A helical phenylalanine is the landmark of this site on the DUF4145 domain-containing protein from Rhodobacterales. In the starting design, an antibody Fv, both VH and VL pack against it. VH also reaches the end of the target chain, while VL lies along a loop bearing two basic residues.

Target: MMRRLAEVLIIDAYTFRSADDLIRDGDGNLKMMNGLLNEIKSGRTFKLSRNAPKFLEDLKLLGDTAAHSRNYITKKRDIDEFSLKFRMLIEELINLS

Starting design: VH: EVQLQESGPSLVKPSQTLSLTCSVTGDSISRKPWSWIRKFPGNKLEYMGYINKYGRTNYHPSLKSRISITRDTSKNQYYLQLNSVTTEDTATYYCASGAGSVWGAGTTVTVSS VL: DIVLTQSPATLSVTPGDSVSLSCRASQSVGSSLHWYQQKSHESPRLLIKYASRLLSGIPSRFSGSGSGTDFTLSINSVETEDFGMYFCQQGYDEPFTFGGGTKLEIK

A model of the two together, with the target as the first chain:
Amino acid sequence: MMRRLAEVLIIDAYTFRSADDLIRDGDGNLKMMNGLLNEIKSGRTFKLSRNAPKFLEDLKLLGDTAAHSRNYITKKRDIDEFSLKFRMLIEELINLS
Amino acid sequence: EVQLQESGPSLVKPSQTLSLTCSVTGDSISRKPWSWIRKFPGNKLEYMGYINKYGRTNYHPSLKSRISITRDTSKNQYYLQLNSVTTEDTATYYCASGAGSVWGAGTTVTVSS
Amino acid sequence: DIVLTQSPATLSVTPGDSVSLSCRASQSVGSSLHWYQQKSHESPRLLIKYASRLLSGIPSRFSGSGSGTDFTLSINSVETEDFGMYFCQQGYDEPFTFGGGTKLEIK
């Protein structure tokens, strides 16, 4: 859910800039999260805050490990920090389109 | 094929509000963002702002106090309103899809007494 | 605001010449630099997006290069329909800004 919202906002930011071909494969399908992450980390398309690429990695890692580990986030403090960082990321991404 | 067409007055008096309409065919305005860009005498281009597919707006900081971009999805139109105009707002006004991929024909607006 | 400086302001050439137009940014724009053509009495047309990506339907004599702060639009063997204004535009950081333009005119 959090990861899908970030993906939609990234797609919107690229589409606004007529750069959606950078987030699609040769068949016209949207890249999966690994591909999206690699593209946005390149820094070639738009300015991001220093922490956005790092938190996007955290979102990817959470998605990749959720099928194999139920204890990835174990403390309320960890959940509160994650929620704050997520809100900050979403706010940044919304303002890109 | 997406087509955009600007309409509105060609002459506006100083201190009045400039109001322009962009009519869009070939795509729904609710599906992507739409921009206003102007070209001053002397070929200087200025990106004025946009309205995104969720109805949120982003404006050039120098215009933020007097610009408004709105839309009517039922008419497939979006609008520019620029308050308190001066002769320095004399320009050709363009609507455009996204950040500038397809442009309308442009409409020249003169601000004069 | 990111300032884009285009040079030269005017470029007078004979059809068949090859030319290069410069766009320099006041700070890095990554590859988020786009080129538009505007002929007399027409609206701007997007030629090249993201420094080097040629739009469908644009002749292959047009090409773009650069990243960061220094960008070039090249036209190999200028044709008579190429005369007009050329603008660069950055989409990296808001507000989006345009260069002052280069006028390509017949000698």

All structures here, and all verdicts on whether binding rises, falls or holds, are computed rather than measured. Numbering runs sequentially along each chain, not by an antibody scheme. Binder residues are marked VH or VL, and unmarked residues are the target's. Each mutant is made from the template, the best design so far.

## Mutant 1: VH S35G and Y50S

VH Ser35 only grazes Phe16, while VH Tyr50 rests against Phe16 and Ser97. Following these substitutions, predicted binding is essentially unaltered, and the template stays. VH Ser50 still meets Phe16 but not Ser97, and VH Gly35 makes no lasting contact. VH Tyr54 gains packing against Asp12, and VL Lys49 loses its salt bridge to Asp21. The ring at VH 50 seems dispensable in this pairing.

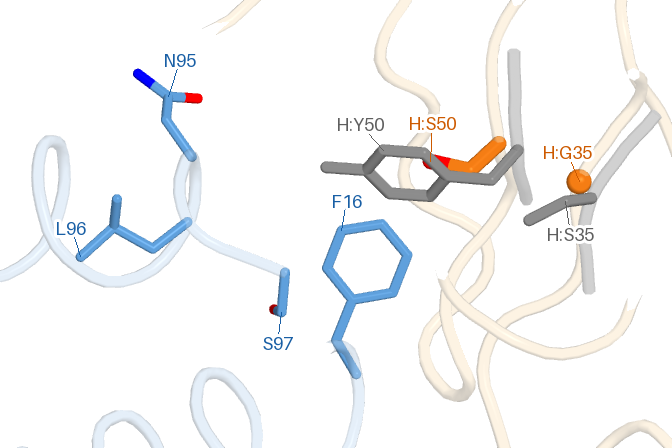
VH Y50S and S35G near Phe16 and Ser97, with old side chains gray, new ones orange and target residues blue. Here and below, any dashes link polar atoms that lie close in one sampled model; some don't hold up in repeat predictions, and the text doesn't count them.

## Mutant 2: VL Y92M

VL Tyr92, in CDR-L3, lies against Phe46 and Lys47 and shares a backbone hydrogen bond with Lys47. The Y92M variant should bind less tightly than the template and is dropped. It cannot be placed reliably on the target. A flexible methionine may be a poor substitute for the broad, rigid ring.

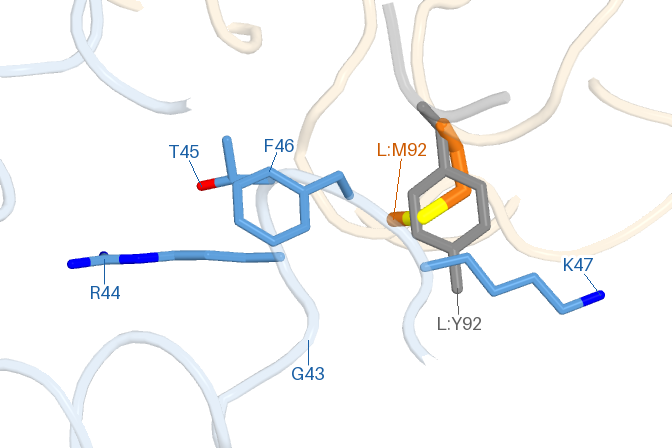
VL Y92M beside the target loop from Gly43 to Lys47.

## Mutant 3: VH S101I

VH Ser101, in CDR-H3, brushes Ser18. Set against the template, S101I roughly matches it in predicted binding and is not kept. Isoleucine packs against Ser18, but covering a small polar residue probably earns little.

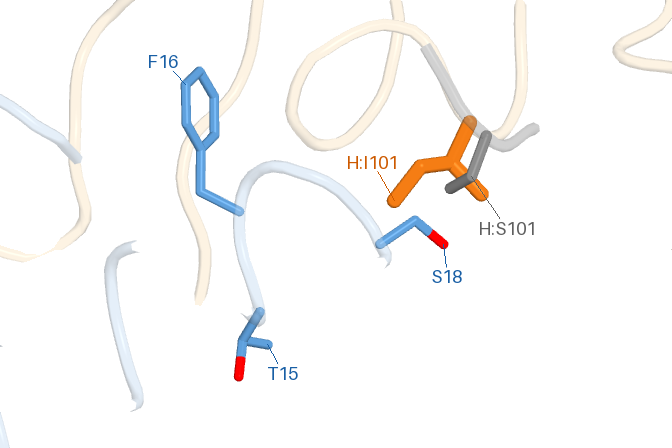
VH S101I with Thr15, Phe16 and Ser18.

## Mutant 4: VH S35D and VL Y92R

VH Ser35 sits at the edge of Phe16, and VL Tyr92 covers Phe46 and Lys47. With both replaced by charged residues, the binder is expected to bind less tightly, so the template stands. No dependable binding arrangement emerges. Losing the tyrosine could suffice, as mutant 2 suggests, though aspartate near Phe16 may also cost something.

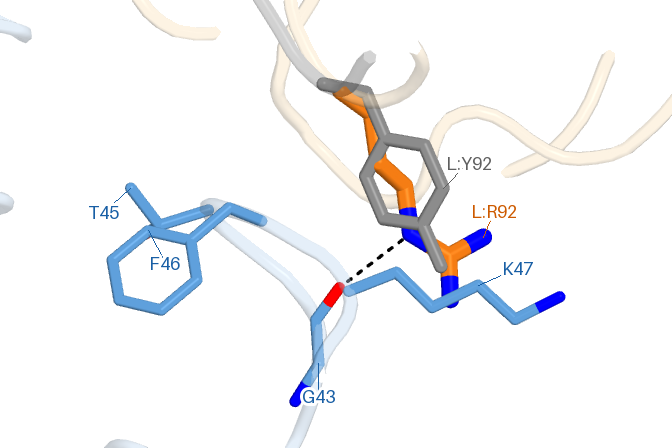
VL Y92R with Thr45, Phe46 and Lys47.

## Mutant 5: VH R56M and VL S32K

VH Arg56 leans on Ile94, while VL Ser32 fits against Thr45 and hydrogen-bonds to the backbone of Arg44 and Thr45. For this variant, predicted binding deteriorates sharply, and both substitutions are discarded. The modelled complex is too uncertain to read. Lysine may crowd the loop, but the two effects cannot be separated.

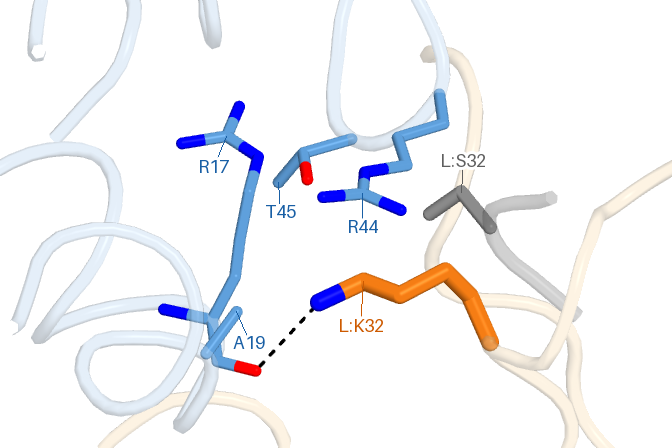
VL S32K among Arg17, Ala19, Arg44 and Thr45.

## Mutant 6: VL R53K

VL Arg53, in CDR-L2, forms a salt bridge with Asp21, touches Leu22 and lies near the like-charged Arg44. Following R53K, computed binding is about the same, and arginine stays. Lysine keeps the bridge but leaves Leu22 and Arg44, and VL Lys49 loses its own bridge to Asp21. Reduced repulsion may offset the lost contacts.

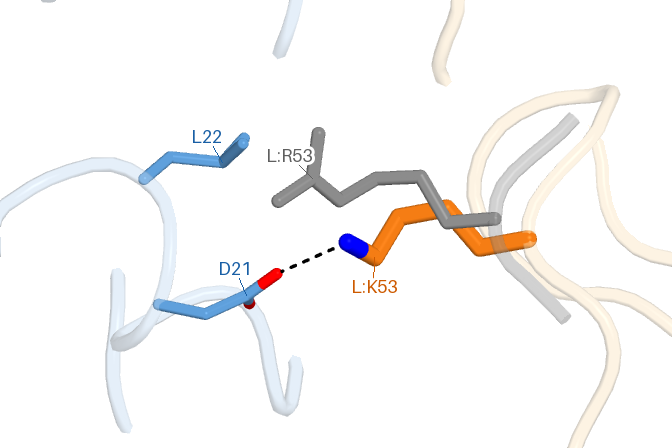
VL R53K with Asp21 and Leu22.

## Mutant 7: VH N52Q

VH Asn52, in CDR-H2, packs against the terminal Ser97 and hydrogen-bonds to its backbone. The N52Q variant should bind about as well as the template and is not adopted. The longer amide reaches the backbone of Ile94 and Asn95 too, but VH Tyr50 leaves Ser97 and VH Arg56 leaves Ile94, plausibly an even trade.

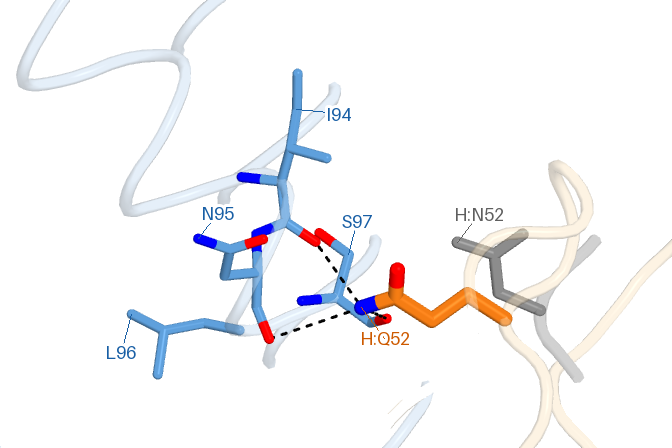
VH N52Q beside target residues Ile94 to Ser97.

## Mutant 8: VH K53V

VH Lys53, also in CDR-H2, makes a salt bridge with Asp12. In predicted binding, K53V outperforms the template and takes its place. Valine packs against Phe16, and its neighbours rearrange. VH Tyr54 settles on Ile94 and Ser97, and VH Asn52 bonds to the Ile94 backbone. Meanwhile VH Tyr50 releases Phe16 and Ser97, and VH Ala99 loses its backbone bond to Phe16. A compact nonpolar group beside the ring appears to be worth more than the salt bridge.

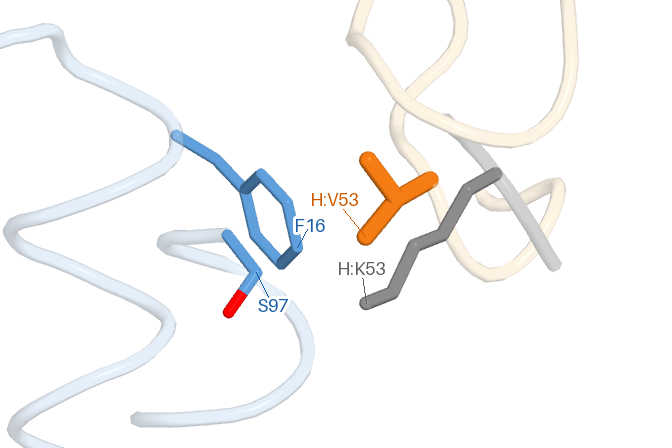
VH K53V with Phe16 and Ser97, the previous binder overlaid on the new pose.

## Mutant 9: VH G98R

VH Gly98, in CDR-H3, has no persistent contact with the target. With G98R, the binder is expected to bind more tightly, and this becomes the template. Arginine hydrogen-bonds to the backbone of Phe16 and Ser97. VH Asn52 adds a bond to the Asn95 backbone, VH Val53 meets Ser97, and VL Tyr92 meets Thr45. These gains apparently outweigh placing a positive charge near Arg17 and losing the contacts of VL Gly91 with Arg17 and VL Arg53 with Leu22.

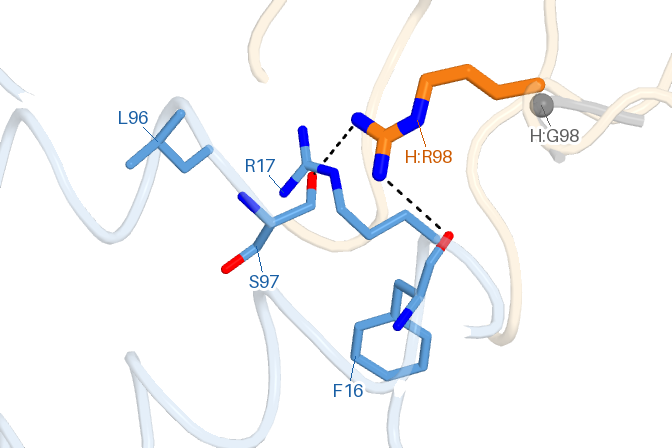
VH G98R with Phe16, Arg17, Leu96 and Ser97.

## Mutant 10: VH R31K and VL S31Y

VH Arg31 skims Phe16, and VL Ser31 pairs backbone to backbone with Arg44. For this variant, modelled binding persists largely unchanged, and the template is retained. VH Lys31 remains peripheral. VL Tyr31 keeps the backbone bond and adds packing against Arg44, while VL Tyr92 bonds to the Gly43 backbone. Why these additions bring no benefit is unclear.

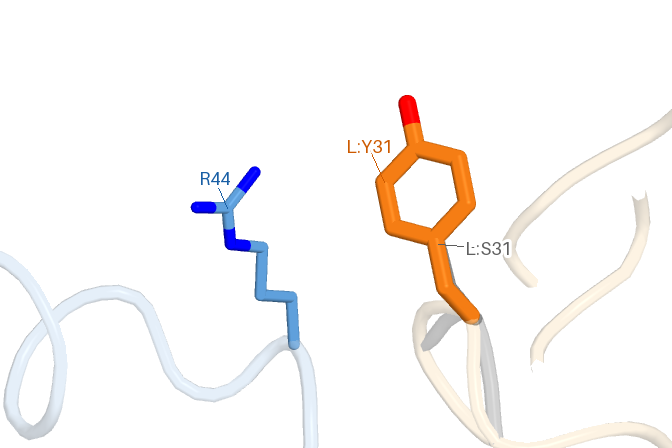
VL S31Y beside Arg44.

## Mutant 11: VH R98Q and VL G30Y

VH Arg98 bonds to the backbone of Phe16 and Ser97, and VL Gly30 lightly touches Gly43 and Arg44. Following these substitutions, predicted binding is greatly reduced, and neither is kept. There is no trustworthy pose to inspect. Glutamine may lack arginine's reach, or tyrosine may not fit where glycine sits; either or both could be responsible.

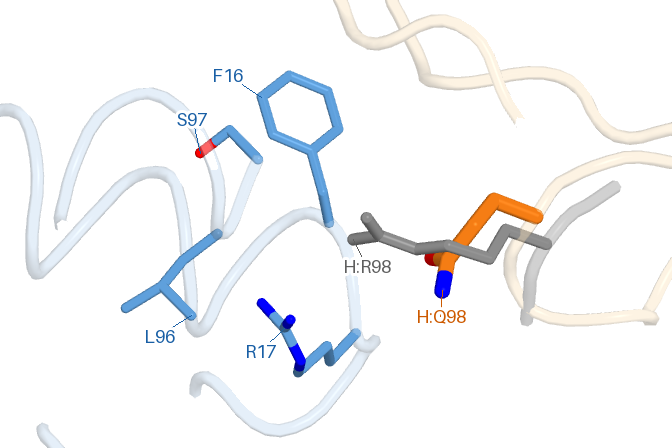
VH R98Q with Phe16, Arg17, Leu96 and Ser97.

## Mutant 12: VL S32N

VL Ser32, in CDR-L1, now sits against Thr45 and bonds to its backbone. The S32N variant should bind less tightly than the template, so serine remains. Asparagine preserves the hydrogen bond, but neither it nor VL Tyr50 packs against Thr45. New contacts elsewhere, with Arg17 and Gly43, do not seem to compensate. Together with mutant 5, this suggests that a small side chain fits best.

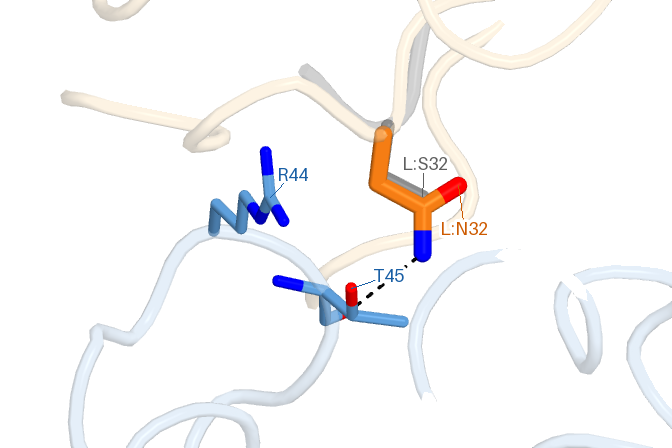
VL S32N with Arg44 and Thr45.

## Mutant 13: VH I29S and A99P

VH Ile29, in CDR-H1, has no regular target contact, and VH Ala99, in CDR-H3, just reaches Ser18. The pair is predicted to outperform the template, and both are carried forward. VH Pro99 lies against Arg17 and Ser18. VH Ser29 stays off the target, yet nearby VH Arg31 gains a salt bridge to Asp12 and packing against Phe16. VL Tyr92 also bonds to the Gly43 backbone. Proline may stiffen its loop and serine may let CDR-H1 shift, but neither is tested alone.

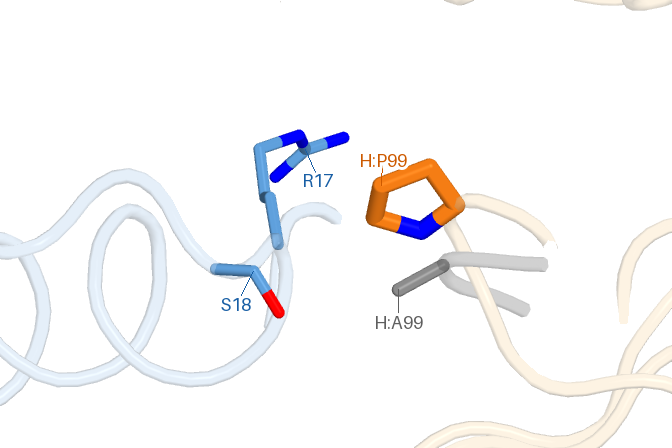
VH A99P with Arg17 and Ser18.

## Mutant 14: VH V53D

VH Val53 contacts Phe16 and Ser97. For the V53D variant, computed binding deteriorates severely, and valine is retained. Aspartate finds no stable partner. VH Asn52 loses its bond to Ile94, VH Arg98 its bond to Phe16, and VH Arg56 a salt bridge with Glu91. A carboxylate is probably ill suited to a spot beside an aromatic ring and near the acidic Asp12.

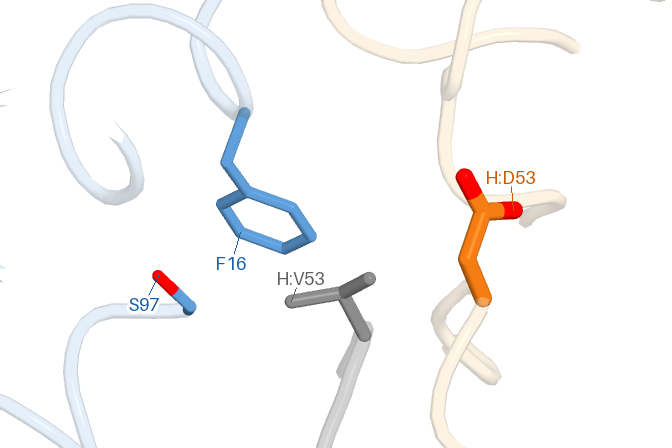
VH V53D with Phe16 and Ser97.

## Mutant 15: VH N52L

VH Asn52 by now hydrogen-bonds to the backbone of Ile94, Asn95 and Ser97. With N52L, the binder is expected to bind less tightly, and the template holds. Leucine packs against Asn95 and Ser97 but loses those bonds, although VH Val53 gains a backbone bond to Ser97. Since glutamine is tolerated in an earlier template, the amide is probably what suits this helix end.

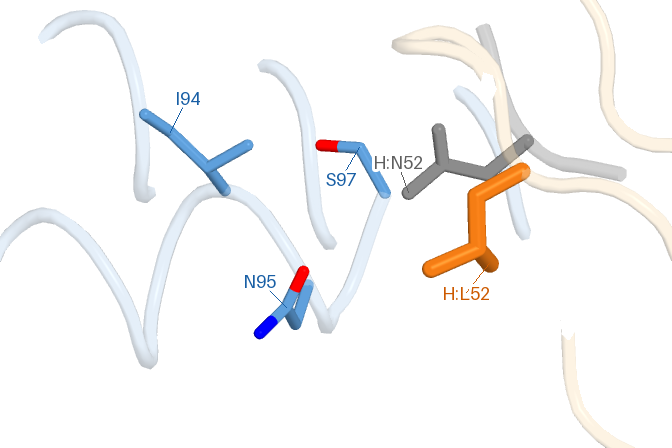
VH N52L with Ile94, Asn95 and Ser97.

## Mutant 16: VH P99D

VH Pro99 rests on Arg17 and Ser18. Following P99D, predicted binding is much the same, and proline stays. Aspartate exchanges the packing for a hydrogen bond to Ser18, suggesting that either kind of contact serves and that proline's rigidity is not essential.

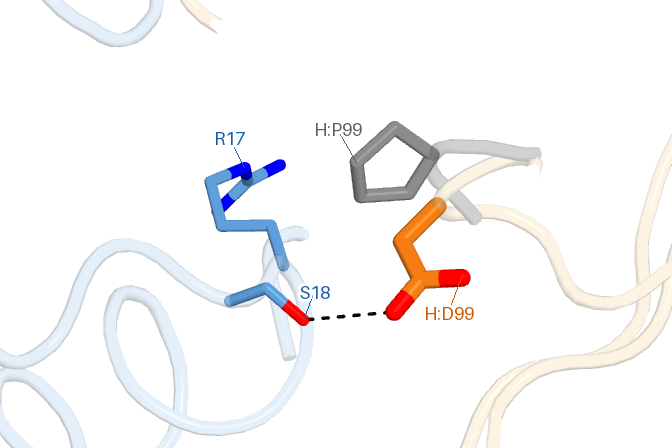
VH P99D with Arg17 and Ser18.

## The resulting design

The best design is mutant 13, which carries VH I29S, K53V, G98R and A99P with VL unchanged. It is predicted to bind far better than the starting design, and its interface is modelled with confidence.

Final design: VH: EVQLQESGPSLVKPSQTLSLTCSVTGDSSSRKPWSWIRKFPGNKLEYMGYINVYGRTNYHPSLKSRISITRDTSKNQYYLQLNSVTTEDTATYYCASRPGSVWGAGTTVTVSS VL: DIVLTQSPATLSVTPGDSVSLSCRASQSVGSSLHWYQQKSHESPRLLIKYASRLLSGIPSRFSGSGSGTDFTLSINSVETEDFGMYFCQQGYDEPFTFGGGTKLEIK

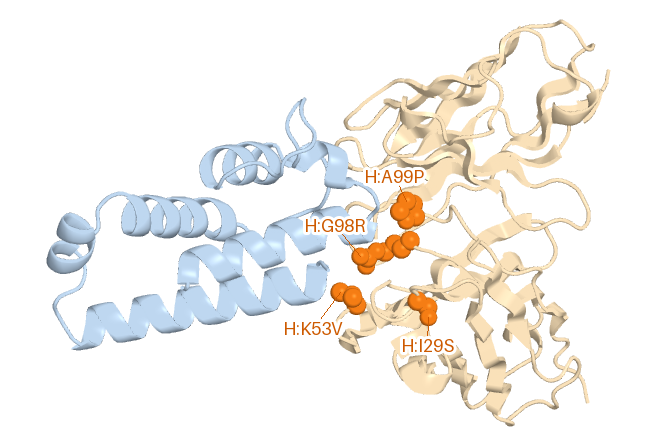
The whole final complex, with the target pale blue, the binder pale orange and side chains that differ from the start as orange spheres.

## What the target wants

Around Phe16, the predictions favor compact nonpolar contact from VH Val53, alongside VH Pro33, and a long hydrogen-bond donor, arginine, at VH 98. At the target's terminal helix they favor an amide at VH 52, flanked by VH Tyr54 and VH Arg56. Along the Gly43 to Lys47 loop, they favor a small serine at VL 32 and an aromatic tyrosine at VL 92.

Salt bridges complete the modelled interface: VH Arg31 with Asp12, VH Arg56 with Glu91, VL Arg53 with Asp21, and VL Asp93 with Lys47. There is some latitude, since VH 99 accepts aspartate, VH 101 isoleucine and VL 53 lysine.

The predictions disfavor charge at VH 53, especially negative charge, as well as leucine at VH 52, larger residues at VL 32 and loss of the ring at VL 92. They also argue against combining VH R98Q with VL G30Y, or VH R56M with VL S32K, although the share of each substitution is unresolved.